Q: The target is riboflavin synthase from unclassified Enterobacteriaceae.

Target sequence: MIIKTPNLFTSDLKKGDSIANNGCCLTISNINNDLLYYNIIKNTLNITTFKKLKKGDYLNVEKSLKLIDFIGGHLISGHITDIATIIKIKNYMNSKTIWFKPYHQSQMKYIIQKGSICIDGISLTIDKVYINKFSINLIPETIIKTSLASKKINQIVNIEVDLYTKIAVNTIEKLFFQ

Starting antibody Fv, with heavy (HC) and light (LC) chains each numbered sequentially: VH: QVQLQESGPGLVAPSQSLSITCTVSGFSLGSYYDNWVRQPPGKGLEWLGMIDTGGGPGYNSALKSRLSISKDNSKSQVFLKMNSLHTDDTARYYCAREENPNWAYWGQGTTLTVSS VL: DIVLTQSPASLSASVGETVTITCRASGNDDDFVAWYQQKQGKSPQLLVYYDDRLADGVPSRFSGSGSGTQYSLKINSLQPEDFGSYYCQHDYGSTYTFGGGTKLEIK

This is the structural model for those sequences.
């Protein structure tokens, strides 16, 4: 996969560095000016949105955190836990609500109202949670700064559920339901 | 076009178990959920549970202790199992595919009679 | 748990009349109300989803509306093929819930 990056994004990157692409960590195989090259393995293709990417599609790219970069959102590992389909979009004067349906319903146990979730590499707060779907609200700053605001109904996104939530739920399940 | 067809035993004794198969033909482009719904004679619809494309189930909480939903993607089949049958479980059982838009594809249903 | 109260339970009307069926949720609704038609001996068929959107192939004489806790299905200019049962459906919380149904009989 080859992506074109904005001005000077590649200036401090090297072959072998890890970059999140729509929330999925990939290793740079080559750099040519503003172009990043990645090799994507079959397992990554099968569990992410990358197998459906087309030339000209936009990706959210983020460099790896350093220890001095402290947190405006939740901790994001860059390990995608599922994909989700956009099923509804509501536009308001100062916000946008997007509804998502995860590919695996089993992910819903990790999706808790007012909890955190990462969608295409963006840390967001979960608004509503239904049996097989959840919502987020985009505020004006997030609408301007991300590709998520331009998504349409039926498009797919990468999701990463909150690690602490996943650990808590899985631990409770092992204690009470084995 | 997606088509669903239910098949089941027709008649089962009380306290026995039910197994109904939904056979799906056609192709869905996105994520989907296959749902089970029942309708007792002369009564309304009751949702029983669902299963996602990857095999993750969800259940009606009132019936969860008696229900199991599973699937075999290689055969394009979804299975509903219900234990400890009671005469009140007599109903027509439907499978329906939930995708965009919502629940557009329903099977014709199969009738289960629970009688002694 | 959300309870859907659908009214009326039965309704008689003549061809050409306009009828309205209502569905009231016990809690707030976030725009996931659907309406189904079921003719006797047949499976349900989707008419309206997301409160007010017509499913493909559904005649424009059907319309959905509503907000908050109250939703309606309106059928303008009833046709003989419109008789049967109608169900609202809501997804809220951990389950799907159907209304009790409305039996529409043509005079």
């Amino acid at each position: 996969m080859i992506i074109k990056t904005p001005n000077l994004f590649t200036s401090d990157l090297k072959k072998g560095d890890s970059i999140a692409n729509n929330g999925c960590c990939l290793t740079i195989s080559n750099i040519n000016n503003d172009l990043l090259y990645y090799n994507i393995i079959k397992n990554t293709l099968n569990i992410t949105t990358f197998k459906k990417l087309k030339k000209g599609d936009y990706l959210n790219v983020e460099k790896s955190l350093k220890l001095i970069d402290f947190i405006g959102g939740h901790l994001i590992s860059g390990h995608i836990t599922d994909i989700a389909t956009i099923i509804k979009i509501k536009n308001y004067m100062n916000s946008k609500t997007i509804w998502f349906k995860p590919y695996h319903q089993s992910q819903m146990k990790y999706i808790i109202q007012k909890g955190s979730i990462c969608i295409d590499g963006i840390s967001l707060t979960i608004d509503k949670v239904y049996i097989n779907k959840f919502s987020i609200n985009l505020i004006p700053e997030t609408i301007i700064k991300t590709s998520l605001a331009s998504k349409k109904i039926n498009q797919i996104v990468n999701i990463e559920v909150d690690l602490y939530t996943k650990i808590a739920v899985n631990t409770i399940e092992k204690l009470f339901f084995q | 076009q997606v088509q669903l067809q239910e098949s089941g035993p027709g008649l089962v004794a009380p306290s026995q178990s039910l197994s109904i198969t939904c056979t799906v033909s056609g192709f869905s482009l996105g994520s989907y959920y296959d749902n089970w719904v029942r309708q007792p004679p002369g009564k309304g619809l009751e949702w029983l549970g669902m299963i996602d494309t990857g095999g993750g189930p969800g259940y009606n909480s009132a019936l969860k202790s008696r229900l199991s939903i599973s699937k075999d993607n290689s055969k394009s089949q979804v299975f509903l199992k219900m234990n400890s049958l009671h005469t009140d479980d007599t109903a027509r059982y439907y499978c329906a595919r939930e995708e965009n838009p919502n629940w557009a594809y329903w099977g014709q249903g199969t009738t289960l009679t629970v009688s002694s | 748990d959300i309870v859907l109260t659908q009214s009326p339970a039965s309704l008689s009307a003549s061809v050409g009349e306009t009828v309205t069926i209502t569905c009231r949720a016990s809690g707030n609704d976030d725009d996931f109300v659907a309406w189904y038609q079921q003719k006797q001996g047949k499976s349900p068929q989707l008419l309206v989803y997301y409160d007010d959107r017509l499913a493909d192939g559904v005649p424009s004489r059907f319309s959905g509306s509503g907000s908050g806790t109250q939703y309606s299905l309106k059928i303008n200019s009833l046709q003989p093929e419109d008789f049967g049962s109608y169900y609202c459906q809501h997804d809220y919380g951990s389950t799907y819930t159907f209304g009790g149904g409305t039996k529409l009989e043509i005079k």

A: Every structure and effect described here comes from computational prediction, not measurement.

Q: With the starting design as the template, is complex formation favoured or disfavoured by LC D31E + Y50R?

A: Neither; predicted formation is unaffected. LC E31 keeps the aspartate's backbone hydrogen bond to target K88 and salt bridge to K90, and adds a bridge to K88. LC Y50 only grazes the target, whereas arginine hydrogen-bonds to the backbone of target I87. LC F32 loses its packing on target Y130, which may offset these gains.

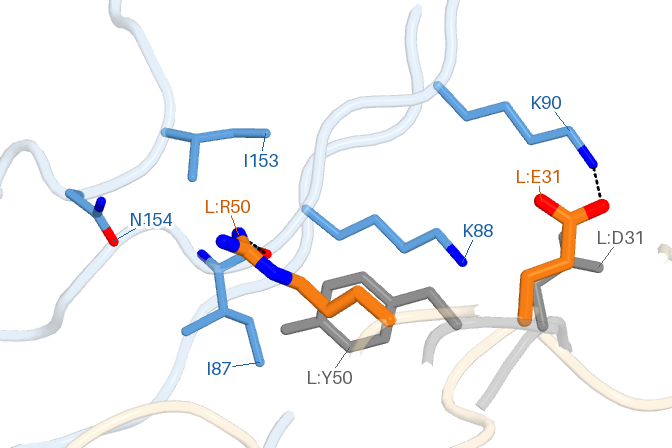
LC D31E + Y50R near target I87, K88 and K90, with old side chains gray, new ones orange and target residues blue. In every panel, a dashed line is a polar contact in that particular model; the text counts only contacts that most of the models share.

Q: Does LC T95L weaken binding?

A: No, predicted binding looks unaffected. Threonine and leucine both merely brush target I131, so the larger side chain seems to find little to hold. HC M50 loses its contact with that isoleucine, and the template stays.

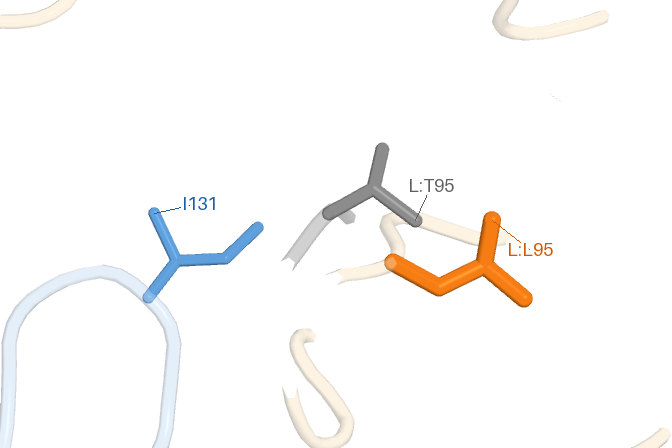
LC T95L beside target I131.

Q: Should LC D31S + F32L be considered a gain-of-binding variant?

A: No, it is predicted to be neutral. Serine trades the aspartate's links to target K88 and K90 for a backbone hydrogen bond to K90. LC F32 lies against target I87, K88, W99, Y130 and K133, and leucine, in a shifted pose, reaches all but I87. Neither change is kept.

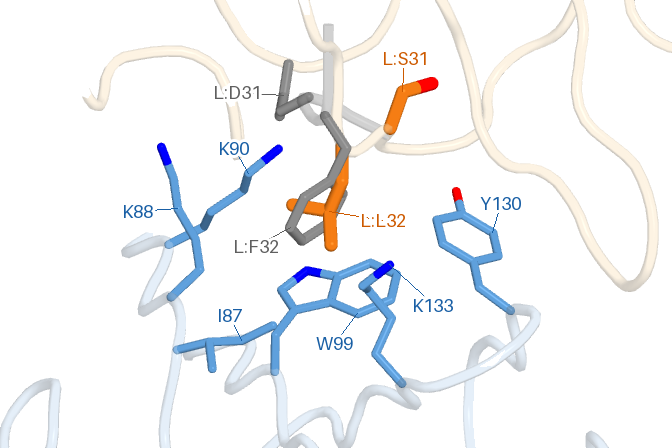
LC D31S + F32L among target I87, K88, K90, W99, Y130 and K133.

Q: Is HC G58A + LC F32V likely to strengthen binding?

A: No, it is predicted to weaken it. In the template, HC G58 hardly reaches target Q105, while LC F32 sits in the patch around target W99. Valine may be too short to cover that patch, but the variant cannot be placed reliably, and the two changes cannot be separated.

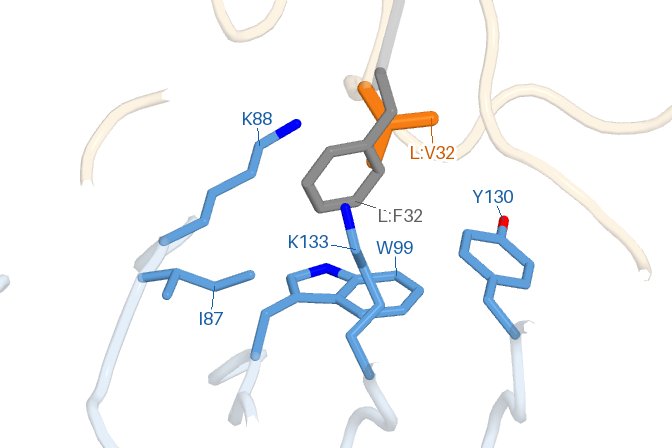
LC F32V with target I87, K88, W99, Y130 and K133.

Q: Should HC Y33F + LC F32Y bind worse than the template?

A: Yes, far worse, by prediction. HC Y33 rests on target K101, Q105 and N132 and hydrogen-bonds to the backbone of P102. The variant removes its hydroxyl and adds one to the closely surrounded LC F32 ring. Either could be costly, and there is no dependable pose to show which.

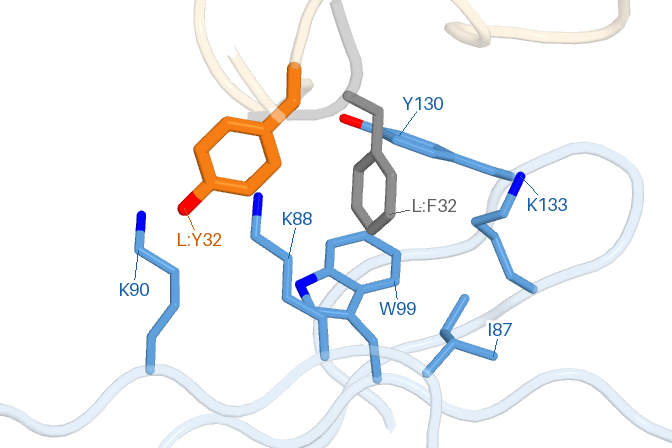
LC F32Y, laid onto the template's pose, near target K88, W99 and Y130.

Q: Is complex formation favoured or disfavoured by HC S31E + LC Y92T?

A: Neither, according to the prediction. Glutamate leans on target Y103 just as serine does. Threonine gives up the tyrosine's packing against target Y130, and LC D30 loses its hydrogen bond there. A new salt bridge from LC D29 to target K128 may compensate. The template is unchanged.

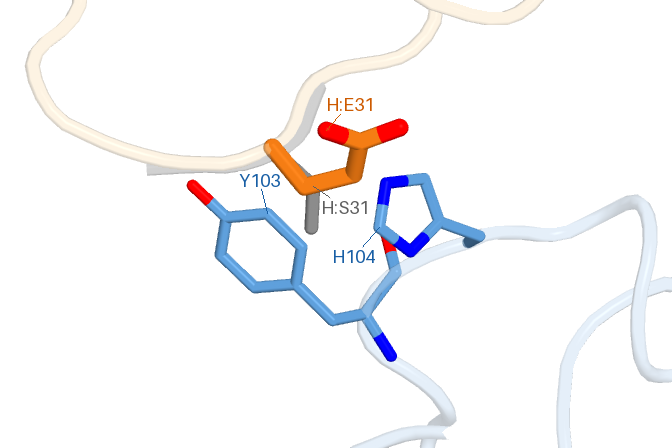
HC S31E near target Y103 and H104, with the old binder laid onto the new pose.

Q: Does LC R53Q + D91E weaken binding?

A: No, it strengthens predicted binding, and this variant becomes the template. LC position 53 stays peripheral, skimming target I153 before and N154 after. LC E91 retains the salt bridge to target K133 but not the aspartate's packing on Y130.

Nearby, LC S94 replaces LC G93 in hydrogen-bonding to the target I131 backbone, LC D30 now bonds to target Y130 through its own backbone, and LC D31 loses its bridge to target K90. HC S31 gains contact with target Q105. The longer acid may let the interface resettle while keeping its charge partner, though neither change can be credited alone.

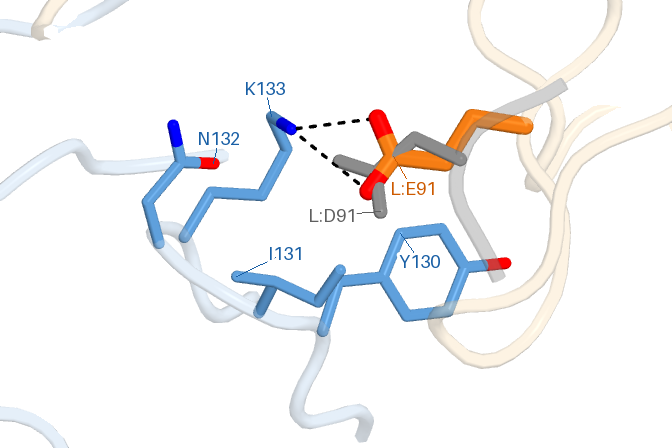
LC D91E with target Y130, I131, N132 and K133.

Q: Should LC Y50P + S94G count as a gain-of-binding variant?

A: No, it is predicted to lose binding. In the new template, LC Y50 lies against target I87 and K133, whereas proline makes no lasting contact. Glycine drops the serine's hydrogen bond and most of its packing at target I131, and the pose moves. Both losses plausibly contribute.

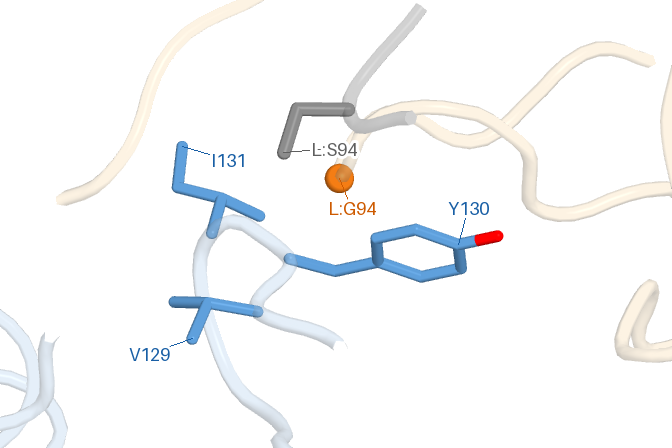
LC S94G beside target V129, Y130 and I131.

Q: Is LC D51Y likely to strengthen binding?

A: No, weaker binding is expected. The aspartate forms a salt bridge with target K88, and the uncharged tyrosine finds no stable partner. LC D30 rearranges its contacts, and LC S94 loses its hydrogen bond to target I131. This single change suggests that the negative charge facing K88 is useful.

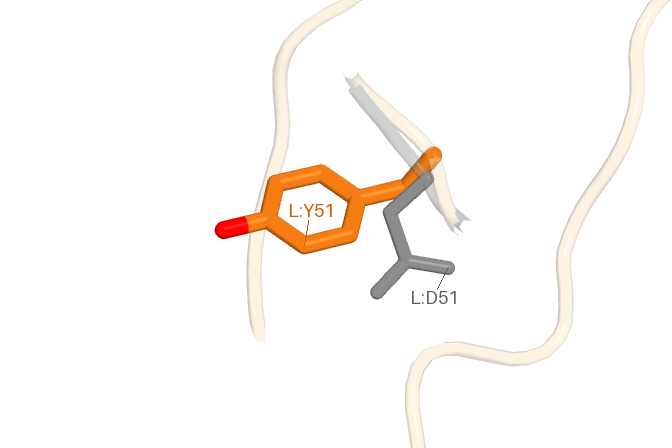
LC D51Y, with the old binder laid onto the new pose and no target residue close enough to draw.

Q: Should LC D30E + Y50R bind worse than the template?

A: Yes, it is modelled as worse. LC E30 keeps the backbone hydrogen bond to target Y130 but loses the aspartate's packing and salt bridge at K128, so charge alone seems insufficient. LC R50 still meets target I87, but leaves K133 and brings a positive charge close to K101, which may be repulsive.

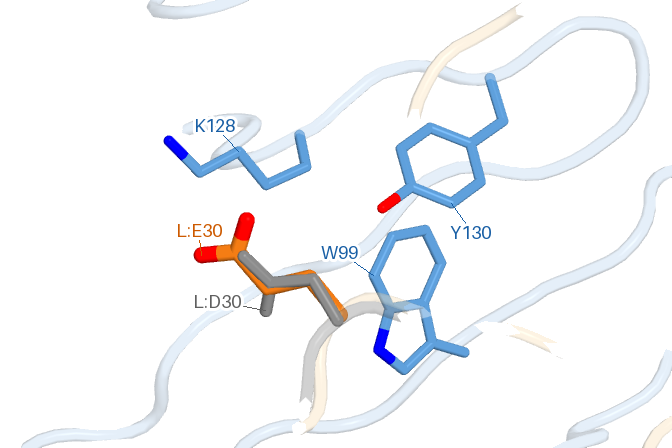
LC D30E near target W99, K128 and Y130.

Q: Is complex formation favoured or disfavoured by LC F32L + Y50S?

A: Disfavoured, in the prediction. Leucine again falls short of target I87, and serine exchanges the tyrosine's packing on I87 and K133 for a hydrogen bond to the I87 backbone. LC S94 also loses its bond to target I131. Leucine is tolerated in the earlier pairing, so removing both rings from I87 may be the problem, despite a new salt bridge from HC E98 to target K133.

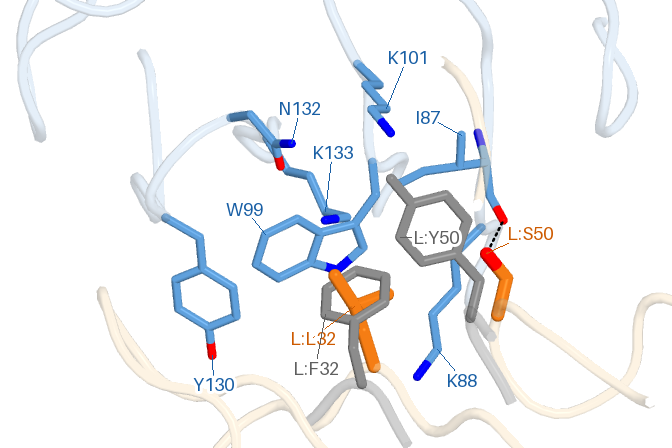
LC F32L + Y50S among target I87, K88, W99, Y130 and K133.

Q: Does LC Y50R + S94P weaken binding?

A: Yes, it is predicted to. Arginine keeps contact with target I87 and hydrogen-bonds to its backbone, but gives up K133. Proline has no hydroxyl to repeat the serine's bond to target I131 and scarcely reaches that residue. The pose also shifts, so the cost cannot be assigned to one position.

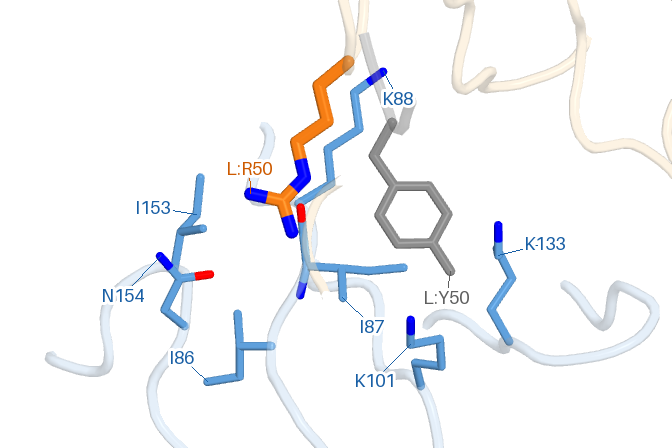
LC Y50R near target I87, K101 and K133.

Q: Should LC F32V + Y96G be considered a gain-of-binding variant?

A: No, it shows a large predicted loss. LC Y96 has no persistent target contact in this template, whereas LC F32 covers the patch around target W99. Valine may leave a gap there, and glycine may loosen its own loop, but the modelled complex is too uncertain to confirm either idea.

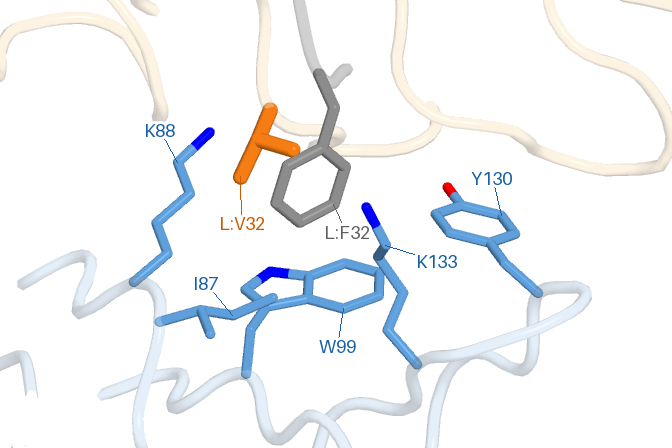
LC F32V beside target I87, K88, W99, Y130 and K133.

Q: Is LC F32Y alone likely to strengthen binding?

A: No, predicted binding is far weaker, with no trustworthy pose. The only addition is a hydroxyl, which suggests that the site formed by target I87, K88, W99, Y130 and K133 lacks the room or a polar partner for it. This change might also account for the earlier loss alongside HC Y33F.

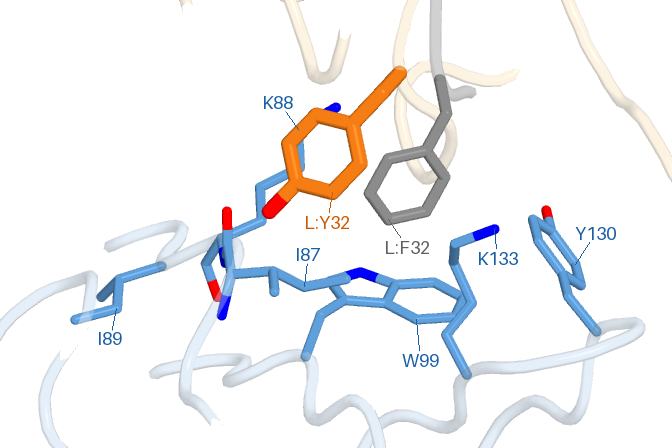
LC F32Y, laid onto the template's pose, among target I87, K88, I89, W99, Y130 and K133.

Q: Should HC Y33L bind worse than the template?

A: No, it is predicted to bind far better, and it becomes the template. Just before this change, the tyrosine rests on target I131 and hydrogen-bonds to its backbone. Leucine forgoes that bond but packs against Q105, I131 and N132, while HC T53 gains packing and hydrogen bonds with target Q105. The smaller nonpolar side chain probably lets the neighbouring HC loop settle closer.

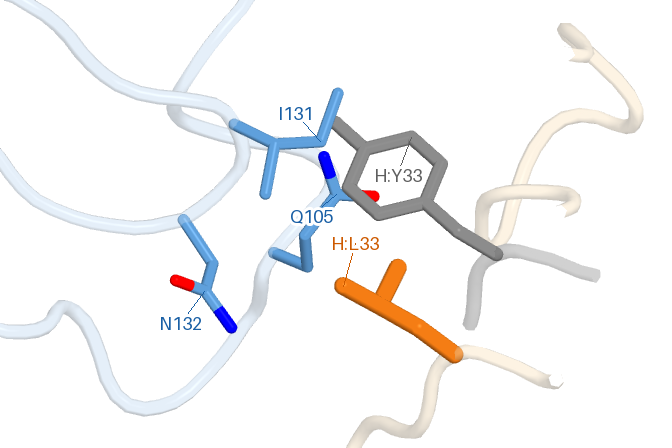
HC Y33L with target Q105, I131 and N132.

Q: Is complex formation favoured or disfavoured by HC G30P?

A: Neither; the computed result is about the same. Glycine only skims target Y103, whereas proline sits against Y103 and H104. However, HC L29 and S31 lose hydrogen bonds to that stretch of the target as new backbone bonds form. The exchange appears to be even, and the template stays.

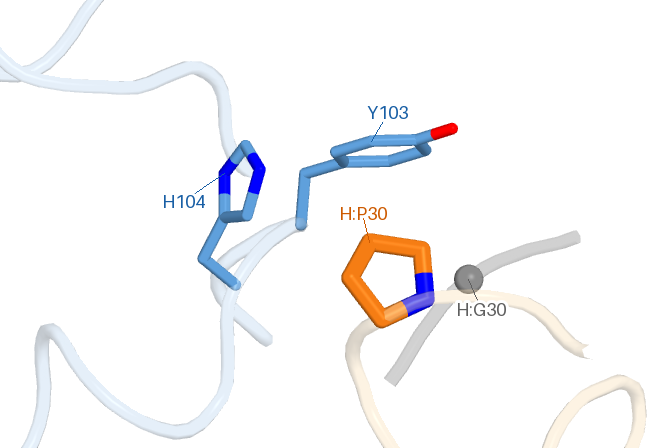
HC G30P beside target Y103 and H104.

Q: Does LC F32R + Y92S weaken binding?

A: Yes, the predicted loss is large. LC Y92 makes only marginal contact with target Y130, so suspicion falls on the arginine, which would put a positive charge where phenylalanine packs against target K88 and K133. Without a reliable pose, that remains an inference.

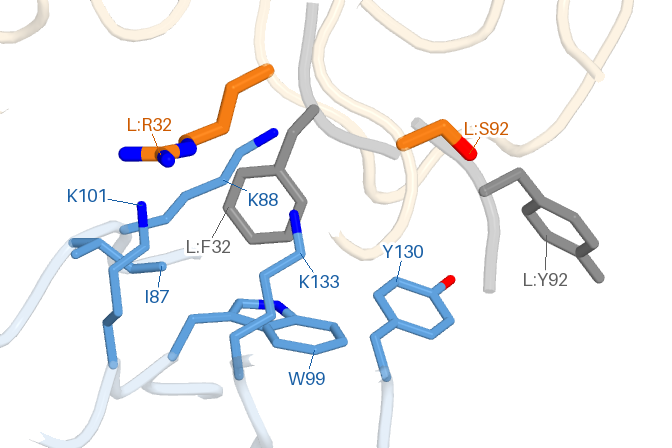
LC F32R + Y92S near target K88, W99, Y130 and K133.

Q: Which design is best overall?

A: The one carrying HC Y33L + LC R53Q + LC D91E. It has a confidently modelled interface and is predicted to bind far better than the start.

Its sequence is: VH: QVQLQESGPGLVAPSQSLSITCTVSGFSLGSYLDNWVRQPPGKGLEWLGMIDTGGGPGYNSALKSRLSISKDNSKSQVFLKMNSLHTDDTARYYCAREENPNWAYWGQGTTLTVSS VL: DIVLTQSPASLSASVGETVTITCRASGNDDDFVAWYQQKQGKSPQLLVYYDDQLADGVPSRFSGSGSGTQYSLKINSLQPEDFGSYYCQHEYGSTYTFGGGTKLEIK

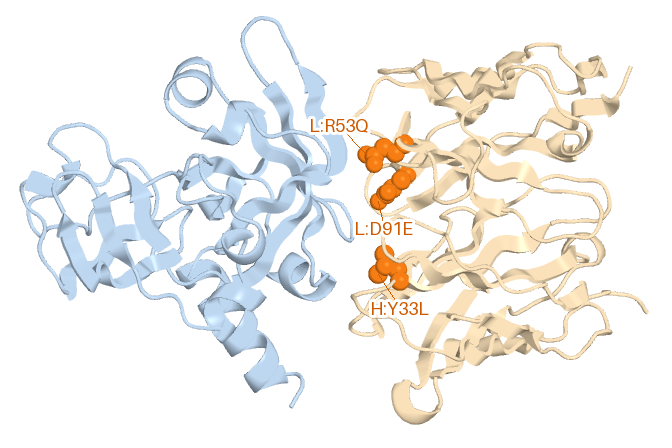
The whole final complex, with the target pale blue, the binder pale orange and side chains that differ from the start as orange spheres.

Q: What does this target want from a binder?

A: The predictions favour two nonpolar anchors. One is phenylalanine at LC 32, against target I87, K88, W99, Y130 and K133. The other is leucine at HC 33, against target Q105, I131 and N132, with HC S31 and T53 hydrogen-bonding nearby. That leucine gives the clearest gain from a single change.

Around the anchors, they favour acids facing the target's lysines: LC D30 for K128, LC D51 for K88, and LC E91 and HC E98 for K133. Reach seems to matter, since glutamate belongs to an improved pair at LC 91 and a poorer pair at LC 30. They also favour keeping the LC Y50 ring against target I87 and K133, and the LC S94 hydroxyl at the target I131 backbone, although that evidence comes from paired changes.

The clearest things to avoid are tyrosine at LC 32 and at LC 51. Valine and arginine at LC 32 appear only in variants predicted to bind worse, and leucine there is neutral at best. Extra contacts, such as those of proline at HC 30, need not improve predicted binding when neighbouring residues lose theirs.